# Designing a minibinder for a bacterial GAF domain-containing protein

The target is a bacterial GAF domain-containing protein.

Target sequence: MDVLTLATVTNLLSVARRCTRAQAGTVYRREAEGLVFLVTQNDTLAHSVGHAASADLLTRIPLRSTEPSVAMYVALTGMTLDIPDAYAIPADKPYAFDPRIDARSGFRTVSMLVVPLRSPIDGVLQLINATNDHGDIVPFSCDAEPAIQELVSVESEALPRLDAPA

Starting binder: RERELERILREFERRLREALETSPDGIAVIPLTFEDGRVLVLQMEVTPENLDEAIEVGSEAIREFFDQ

Backbone model:
């Protein structure tokens, strides 16, 4: 992985979060044995993150094909998921939310918009906790999915020209 | 602001070098907290052979995030 790729995905995540007012997000790269996160951004974790909780974010997360998280489902199927509340996913869905990072960090994931990536990496863009003008966590708006899908399409073709600093 | 960025980049390099010595699988997970309260977490594979590249790769990601 080269310098331009990591910087590009970091900027993509930042632009996507600004467009949707998401509190947090993660970019995952797909590997043969699952997903590996590359970058995580969080506006609120500083209030709850102790140094020990930071260490619990250390692992590369391999996802087995028989235990699909939300992100792994998106990577495998290429479908975008818009989830109003991660803790209220119906039990009959072929994906589930993994609460382990929330439990260790004290951060609570609520709304999620999770989109497949094809370039510059094969992976997943995961946006967490859209906010309204009052700072309340709300579901992602109906306009968010098409906006993010367009954003990732353009970034695939014109790296890293959109909203990238000079 | 430049002093903050310099401190964060030094902290990143320090943590990356520590992970090289203490992580048996070569995976470094590096949480960085900025003065404005934002958190950036980077995950990288690090070896003695790629250490300079890993520093360069992570530093550029940090600069991109900081400038926002």
């Amino acid at each position: 992985m080269d310098v331009l790729t990591l910087a590009t995905v970091t900027n993509l995540l930042s632009v996507a979060r600004r467009c949707t007012r998401a509190q947090a997000g993660t970019v995952y790269r797909r590997e043969a044995e699952g997903l590996v996160f590359l970058v995580t951004q969080n506006d609120t974790l500083a209030h709850s993150v102790g140094h020990a909780a930071s260490a619990d974010l250390l692992t590369r997360i391999p996802l087995r094909s028989t235990e699909p998280s939300v992100a792994m489902y998106v990577a495998l199927t290429g479908m975008t998921l818009d989830i109003p509340d991660a803790y209220a996913i119906p039990a009959d869905k072929p994906y589930a939310f993994d609460p382990r990072i929330d439990a260790r960090s004290g951060f609570r994931t609520v709304s999620m918009l999770v989109v497949p990536l094809r370039s510059p990496i094969d992976g997943v863009l995961q946006l967490i906790n859209a906010t309204n003008d009052h700072g309340d966590i709300v579901p992602f708006s109906c306009d968010a999915e098409p906006a993010i899908q367009e954003l990732v399409s353009v970034e695939s073709e014109a790296l890293p020209r959109l909203d990238a600093p000079a | 602001r430049e002093r903050e960025l310099e401190r964060i980049l030094r902290e990143f390099e320090r943590r990356l070098r520590e992970a090289l010595e203490t992580s048996p699988d070569g995976i470094a997970v590096i949480p960085l907290t900025f003065e404005d309260g934002r958190v950036l977490v980077l995950q990288m594979e690090v070896t003695p052979e790629n250490l300079d590249e890993a520093i360069e790769v992570g530093s550029e990601a940090i600069r991109e995030f900081f400038d926002q």

All structures and binding outcomes here are computed predictions, not laboratory measurements.

## The binder's second strand

Problem (trial 1): What does Arg15Gln/Gln43Asn do to the starting binder?

Solution: Predicted binding is stronger, and this design becomes the current lead. Binder position 15, in the first helix, has no steady target contact either way. In the second strand, Asn43 keeps glutamine's backbone hydrogen bond with target Leu38 and packing against target Phe37, while adding Leu38 packing and a hydrogen bond to Phe37's backbone. The shorter amide plausibly fits better, though the two substitutions are not separated.

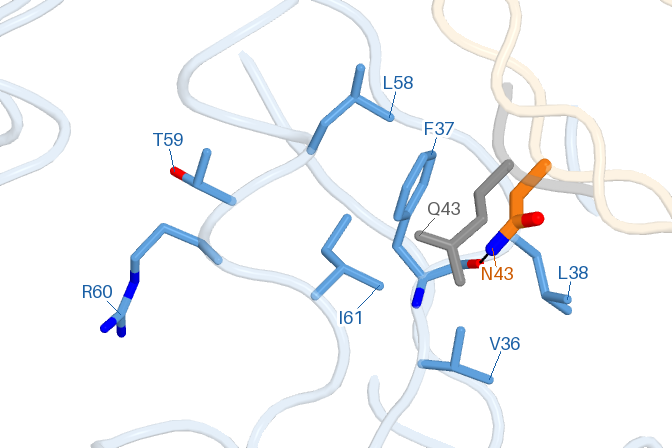
Gln43Asn beside target Phe37 and Leu38, with the old side chain gray, the new one orange and target residues blue. The close-ups each come from a single predicted structure, whose polar contacts are dashed; some don't hold up in repeat predictions, and the text doesn't count them.

Problem (trial 2): How does Asn43Leu compare with the current lead?

Solution: Predicted binding is far weaker, with no reliable bound structure. Leucine resembles asparagine in size, but its side chain cannot hydrogen-bond to target Phe37's backbone, which suggests that polarity matters here.

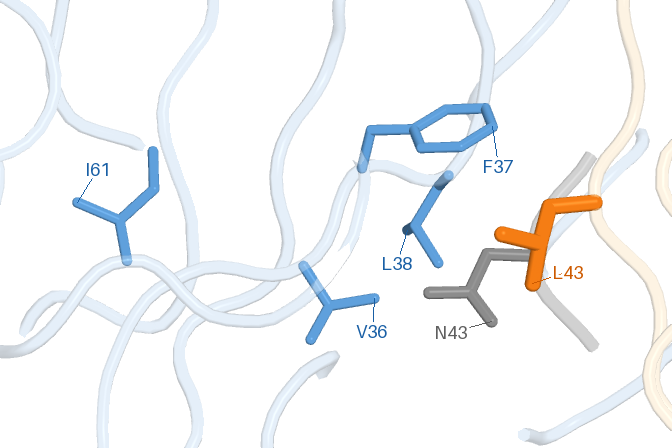
Asn43Leu near target Phe37 and Leu38.

## The binder's second helix and the neighboring strand

Problem (trial 3): What follows from Ala61Asp, in the second helix?

Solution: The prediction is much weaker binding, and the binder cannot be placed with confidence. Ala61 rests against target Thr10, probably leaving little room for a larger, charged group that needs water around it.

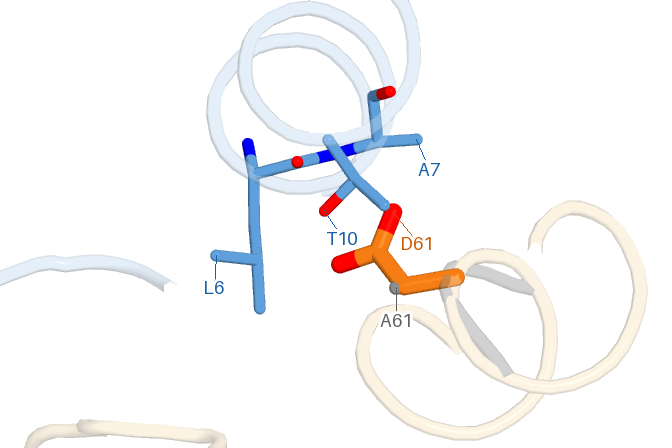
Ala61Asp, overlaid on the earlier design's pose, by target Leu6, Ala7 and Thr10.

Problem (trial 4): And Glu45Phe/Ala61Lys?

Solution: Again predicted binding is far weaker, without a dependable pose. Binder Glu45, in the second strand, only grazes target Met1. Two opposite charges now fare badly at 61, consistent with a tight site, although Phe45 may contribute.

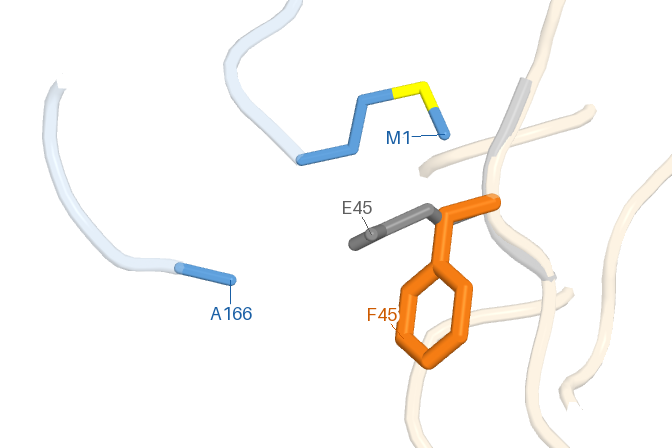
Glu45Phe, overlaid on the earlier design's pose, near target Met1 and Ala166.

Problem (trial 5): How does the second helix respond to Glu60Ala/Glu64Val?

Solution: Predicted binding is stronger, so both substitutions join the current lead. Binder Val64 packs against target Thr10 and Asn11, where glutamate meets only Asn11. Position 60 stays marginal, now brushing target Val3 as well as Ala7. Binder Val57 and Ala61 gain contact with target Asp2 and Leu6, respectively, while binder Gln68 trades its hydrogen bond to target Ser14 for packing. Shedding two charges may let the helices settle together.

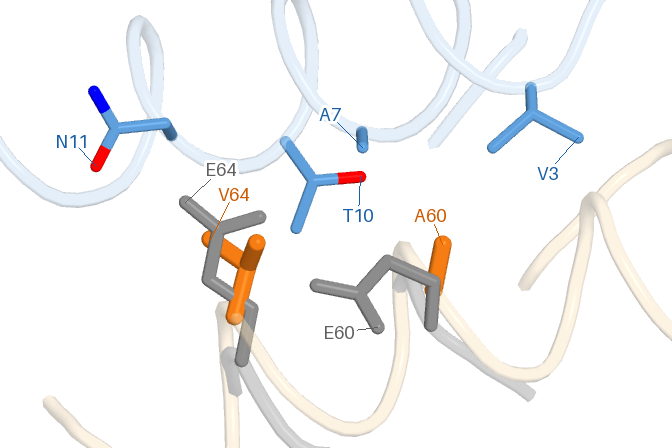
Glu64Val and Glu60Ala facing target Val3, Ala7, Thr10 and Asn11.

## The paired strands and their surroundings

Problem (trial 6): What is the effect of Asn43Thr?

Solution: Predicted binding is about the same, and Asn43 stays. Threonine preserves the hydrogen bonds to target Phe37 and Leu38, although binder residues 29, 41 and 43 stop packing against Phe37, and binder Thr33 loses its hydrogen bond to target His51. A short polar side chain seems to be what counts.

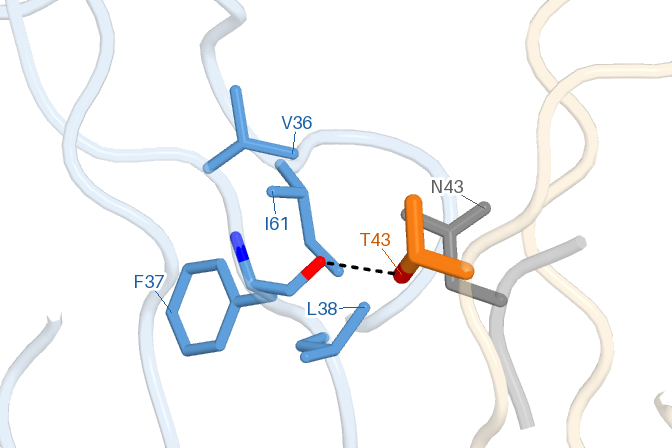
Asn43Thr alongside target Phe37 and Leu38.

Problem (trial 7): What happens when Asn43Gln/Val64Glu restores two starting residues?

Solution: Binding is predicted to be far weaker. Binder Gln43 lacks the bond to target Phe37's backbone, and binder Glu64 meets target Ala7 instead of Thr10 and Asn11. Binder Pro31 and Met44 also lose their packing. Since Gln15 and Ala60 remain, Asn43, Val64 or both appear important to the earlier gains.

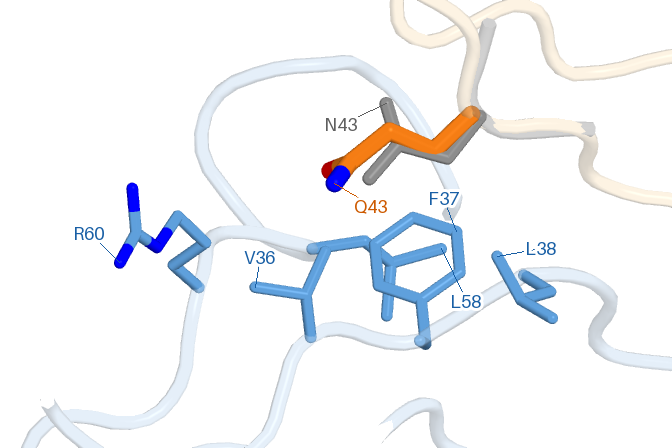
Asn43Gln next to target Phe37 and Leu38.

Problem (trial 8): Where does Val39Leu, in the second strand, leave the design?

Solution: With stronger predicted binding, it becomes the current lead. The backbone hydrogen bond with target Asn42 persists. Valine packs against target Leu45 and Ala46, whereas leucine reaches Asn42, Leu45 and Ser54. Its extra length probably fills this space better.

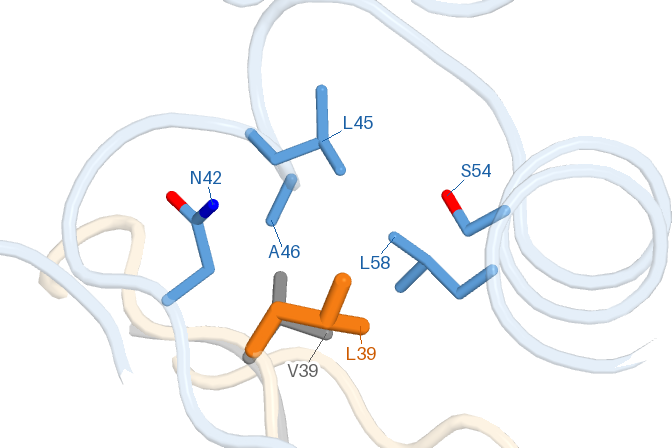
Val39Leu among target Asn42, Leu45, Ala46, Ser54 and Leu58.

Problem (trial 9): Does Phe12Leu, in the first helix, matter?

Solution: Predicted binding hardly changes, and Phe12 is retained. Neither residue steadily touches the target, and losing the contact between binder Val57 and target Asp2 has no evident cost.

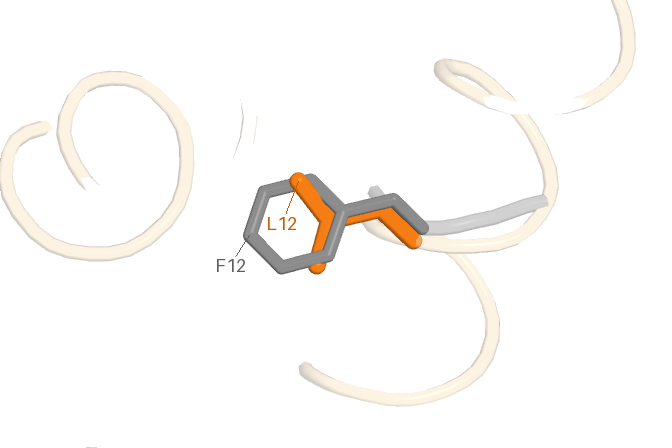
Phe12Leu, with no target residue close enough to draw.

Problem (trial 10): What comes of Leu39Thr/Val64Ala?

Solution: Weaker binding is predicted. Binder Thr39 adds a hydrogen bond to target Asn42's backbone but packs only against Leu45. Binder Ala64 merely skims target Ala7 and Asn11. The new bond apparently cannot repay the lost packing, though either substitution could be responsible.

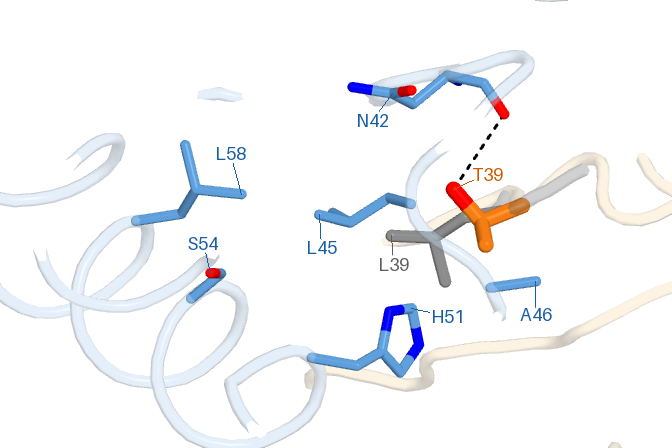
Leu39Thr near target Asn42, Leu45 and Ser54.

## The binder's first strand and nearby positions

Problem (trial 11): What about Glu35Asp, in the loop after the first strand?

Solution: Predicted binding is essentially unchanged, so Glu35 remains. The charge is conserved, and neither side chain holds a target contact.

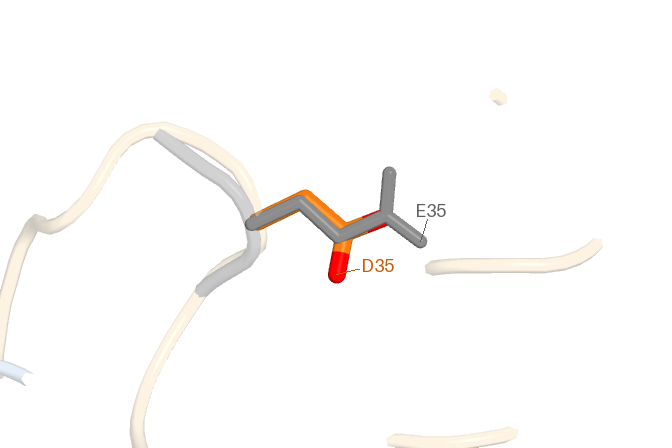
Glu35Asp, with no target residue within drawing range.

Problem (trial 12): How does Gln15Ser/Leu32His fare?

Solution: Predicted binding is weaker. Neither position steadily touches the target before or after, so contacts offer no explanation. Polar histidine in the first strand, or serine's lower helix propensity, might unsettle the binder's own fold.

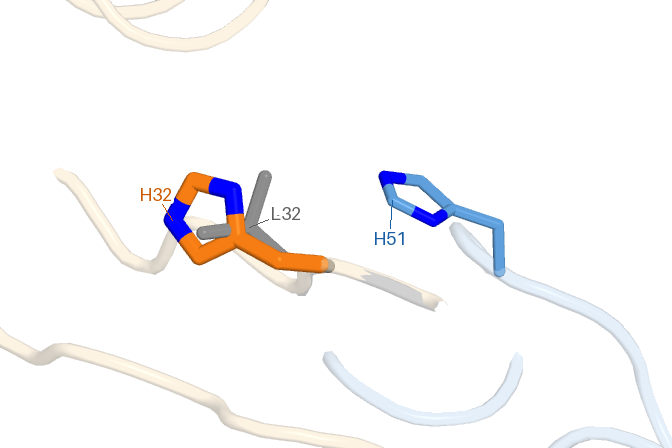
Leu32His with target His51.

Problem (trial 13): What does Thr33Leu change in the first strand?

Solution: The binding prediction stays level, and Thr33 is kept. Leucine still packs against target His51 but gives up the hydrogen bond to it and the contact with target Ala46. Those two interactions look dispensable.

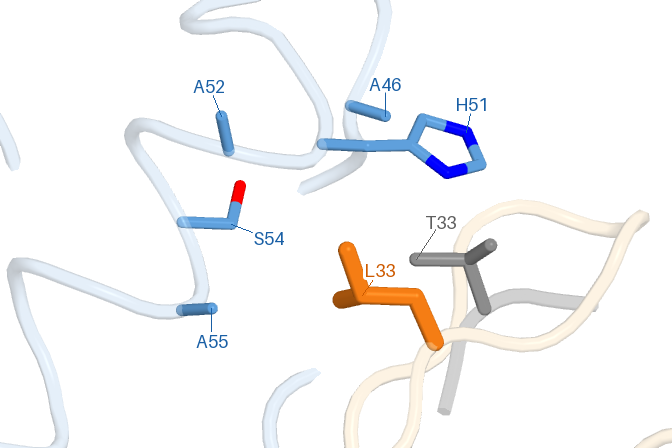
Thr33Leu beside target Ala46 and His51.

## Along the second strand

Problem (trial 14): How is Leu42Phe received?

Solution: It gives weaker predicted binding. Phenylalanine keeps leucine's contact with target Val39 and adds target Leu6. However, binder Val29 leaves target Phe37, binder Val57 leaves target Asp2, and binder Glu53 replaces Glu56 against target Val3. The ring may nudge the binder out of alignment.

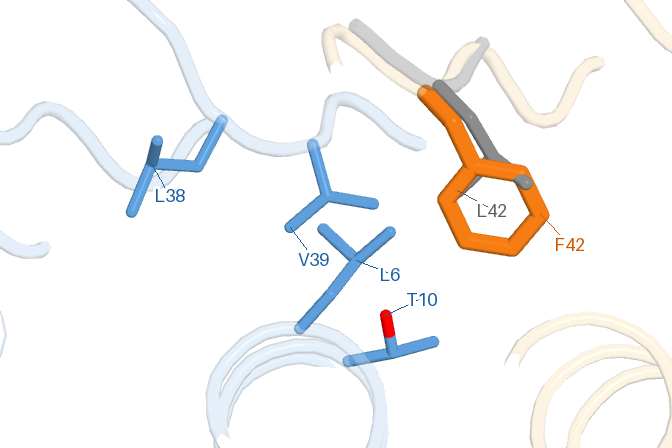
Leu42Phe near target Leu6 and Val39.

Problem (trial 15): What results from Gly37Tyr/Leu40Asn?

Solution: Predicted binding is far weaker, and no convincing complex emerges. In the current lead, binder Gly37 lightly touches target Asn42 through His47, and binder Leu40 grazes target Thr10 and Val39 through Gln41. Tyrosine might crowd the former stretch, or asparagine might disrupt hydrophobic packing within the binder.

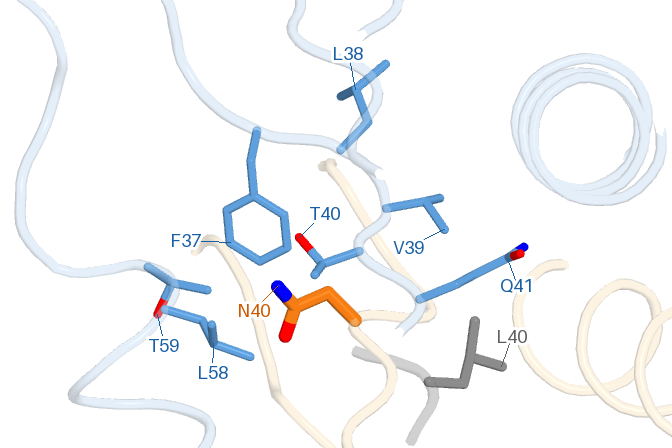
Leu40Asn, overlaid on the earlier design's pose, near target Val39, Thr40 and Gln41.

Problem (trial 16): And Gly37His/Phe65Tyr?

Solution: Here predicted binding is weaker. Binder His37 brushes only target Asn42 through Thr44, while binder Tyr65, in the second helix, packs against target Gln41 as phenylalanine does. Both designs with a ring at 37 fall behind, hinting that glycine's size or flexibility matters, but neither tests it alone.

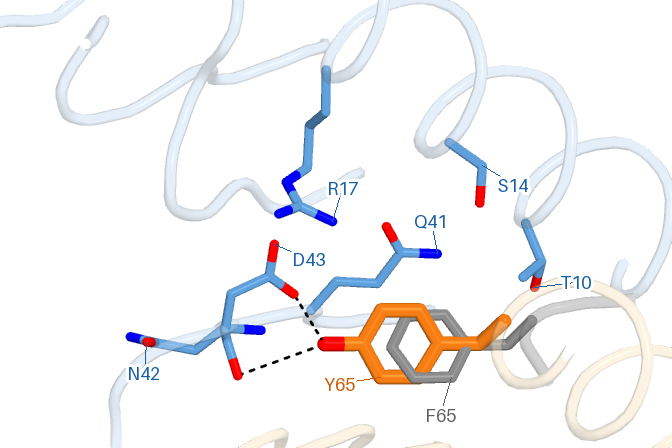
Phe65Tyr near target Thr10, Ser14 and Gln41.

Problem (trial 17): What does Met44Tyr do?

Solution: The model predicts far weaker binding. Methionine packs against target Leu6, and tyrosine adds target Val3. Yet binder Leu39, Glu56 and Val57 lose contact with target Asn42, Val3 and Asp2, respectively. A rigid ring probably fits poorly where flexible methionine can adapt.

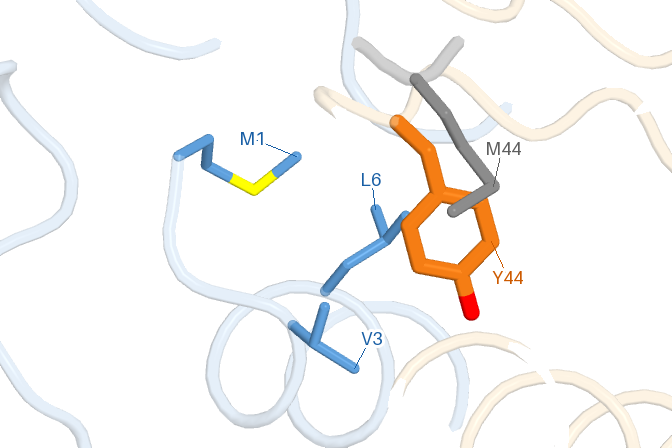
Met44Tyr by target Met1, Val3 and Leu6.

## What the target favors

The best design comes from trial 8 and carries Arg15Gln/Val39Leu/Gln43Asn/Glu60Ala/Glu64Val. Its predicted binding is far stronger than the starting binder's, with a confidently modelled interface.

Final binder: RERELERILREFERQLREALETSPDGIAVIPLTFEDGRLLVLNMEVTPENLDEAIEVGSAAIRVFFDQ

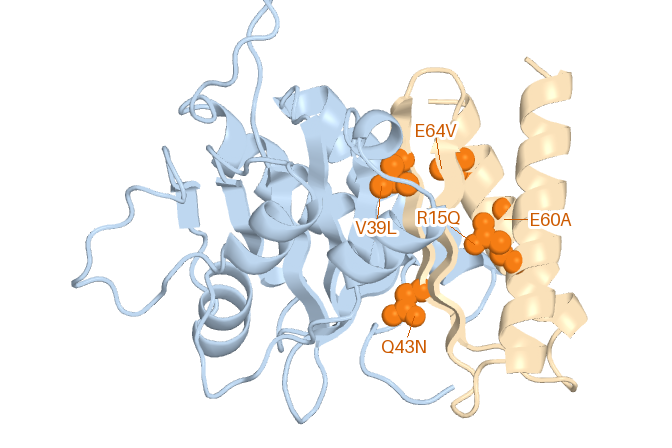
The final complex, with the target pale blue, the binder pale orange and side chains that differ from the start as orange spheres.

The predictions favor a binder strand whose positions 39, 41 and 43 pair, backbone to backbone, with target Asn42, Thr40 and Leu38. On that strand, they favor leucine at 39 and a short polar residue at 43, asparagine or threonine, that can hydrogen-bond to target Phe37's backbone.

Against the target's first helix, they favor compact nonpolar side chains: the binder's unchanged Val57, alanine at 61 and probably valine at 64. Binder Phe65 and Gln68 extend the interface to target Gln41, Asn11, Ser14 and Arg18.

The predictions disfavor charge at binder position 61, leucine at 43, and aromatic rings in place of Leu42 or Met44, even when those rings reach more of the target. Less certainly, they favor leaving binder Leu32, Gly37 and Leu40 alone.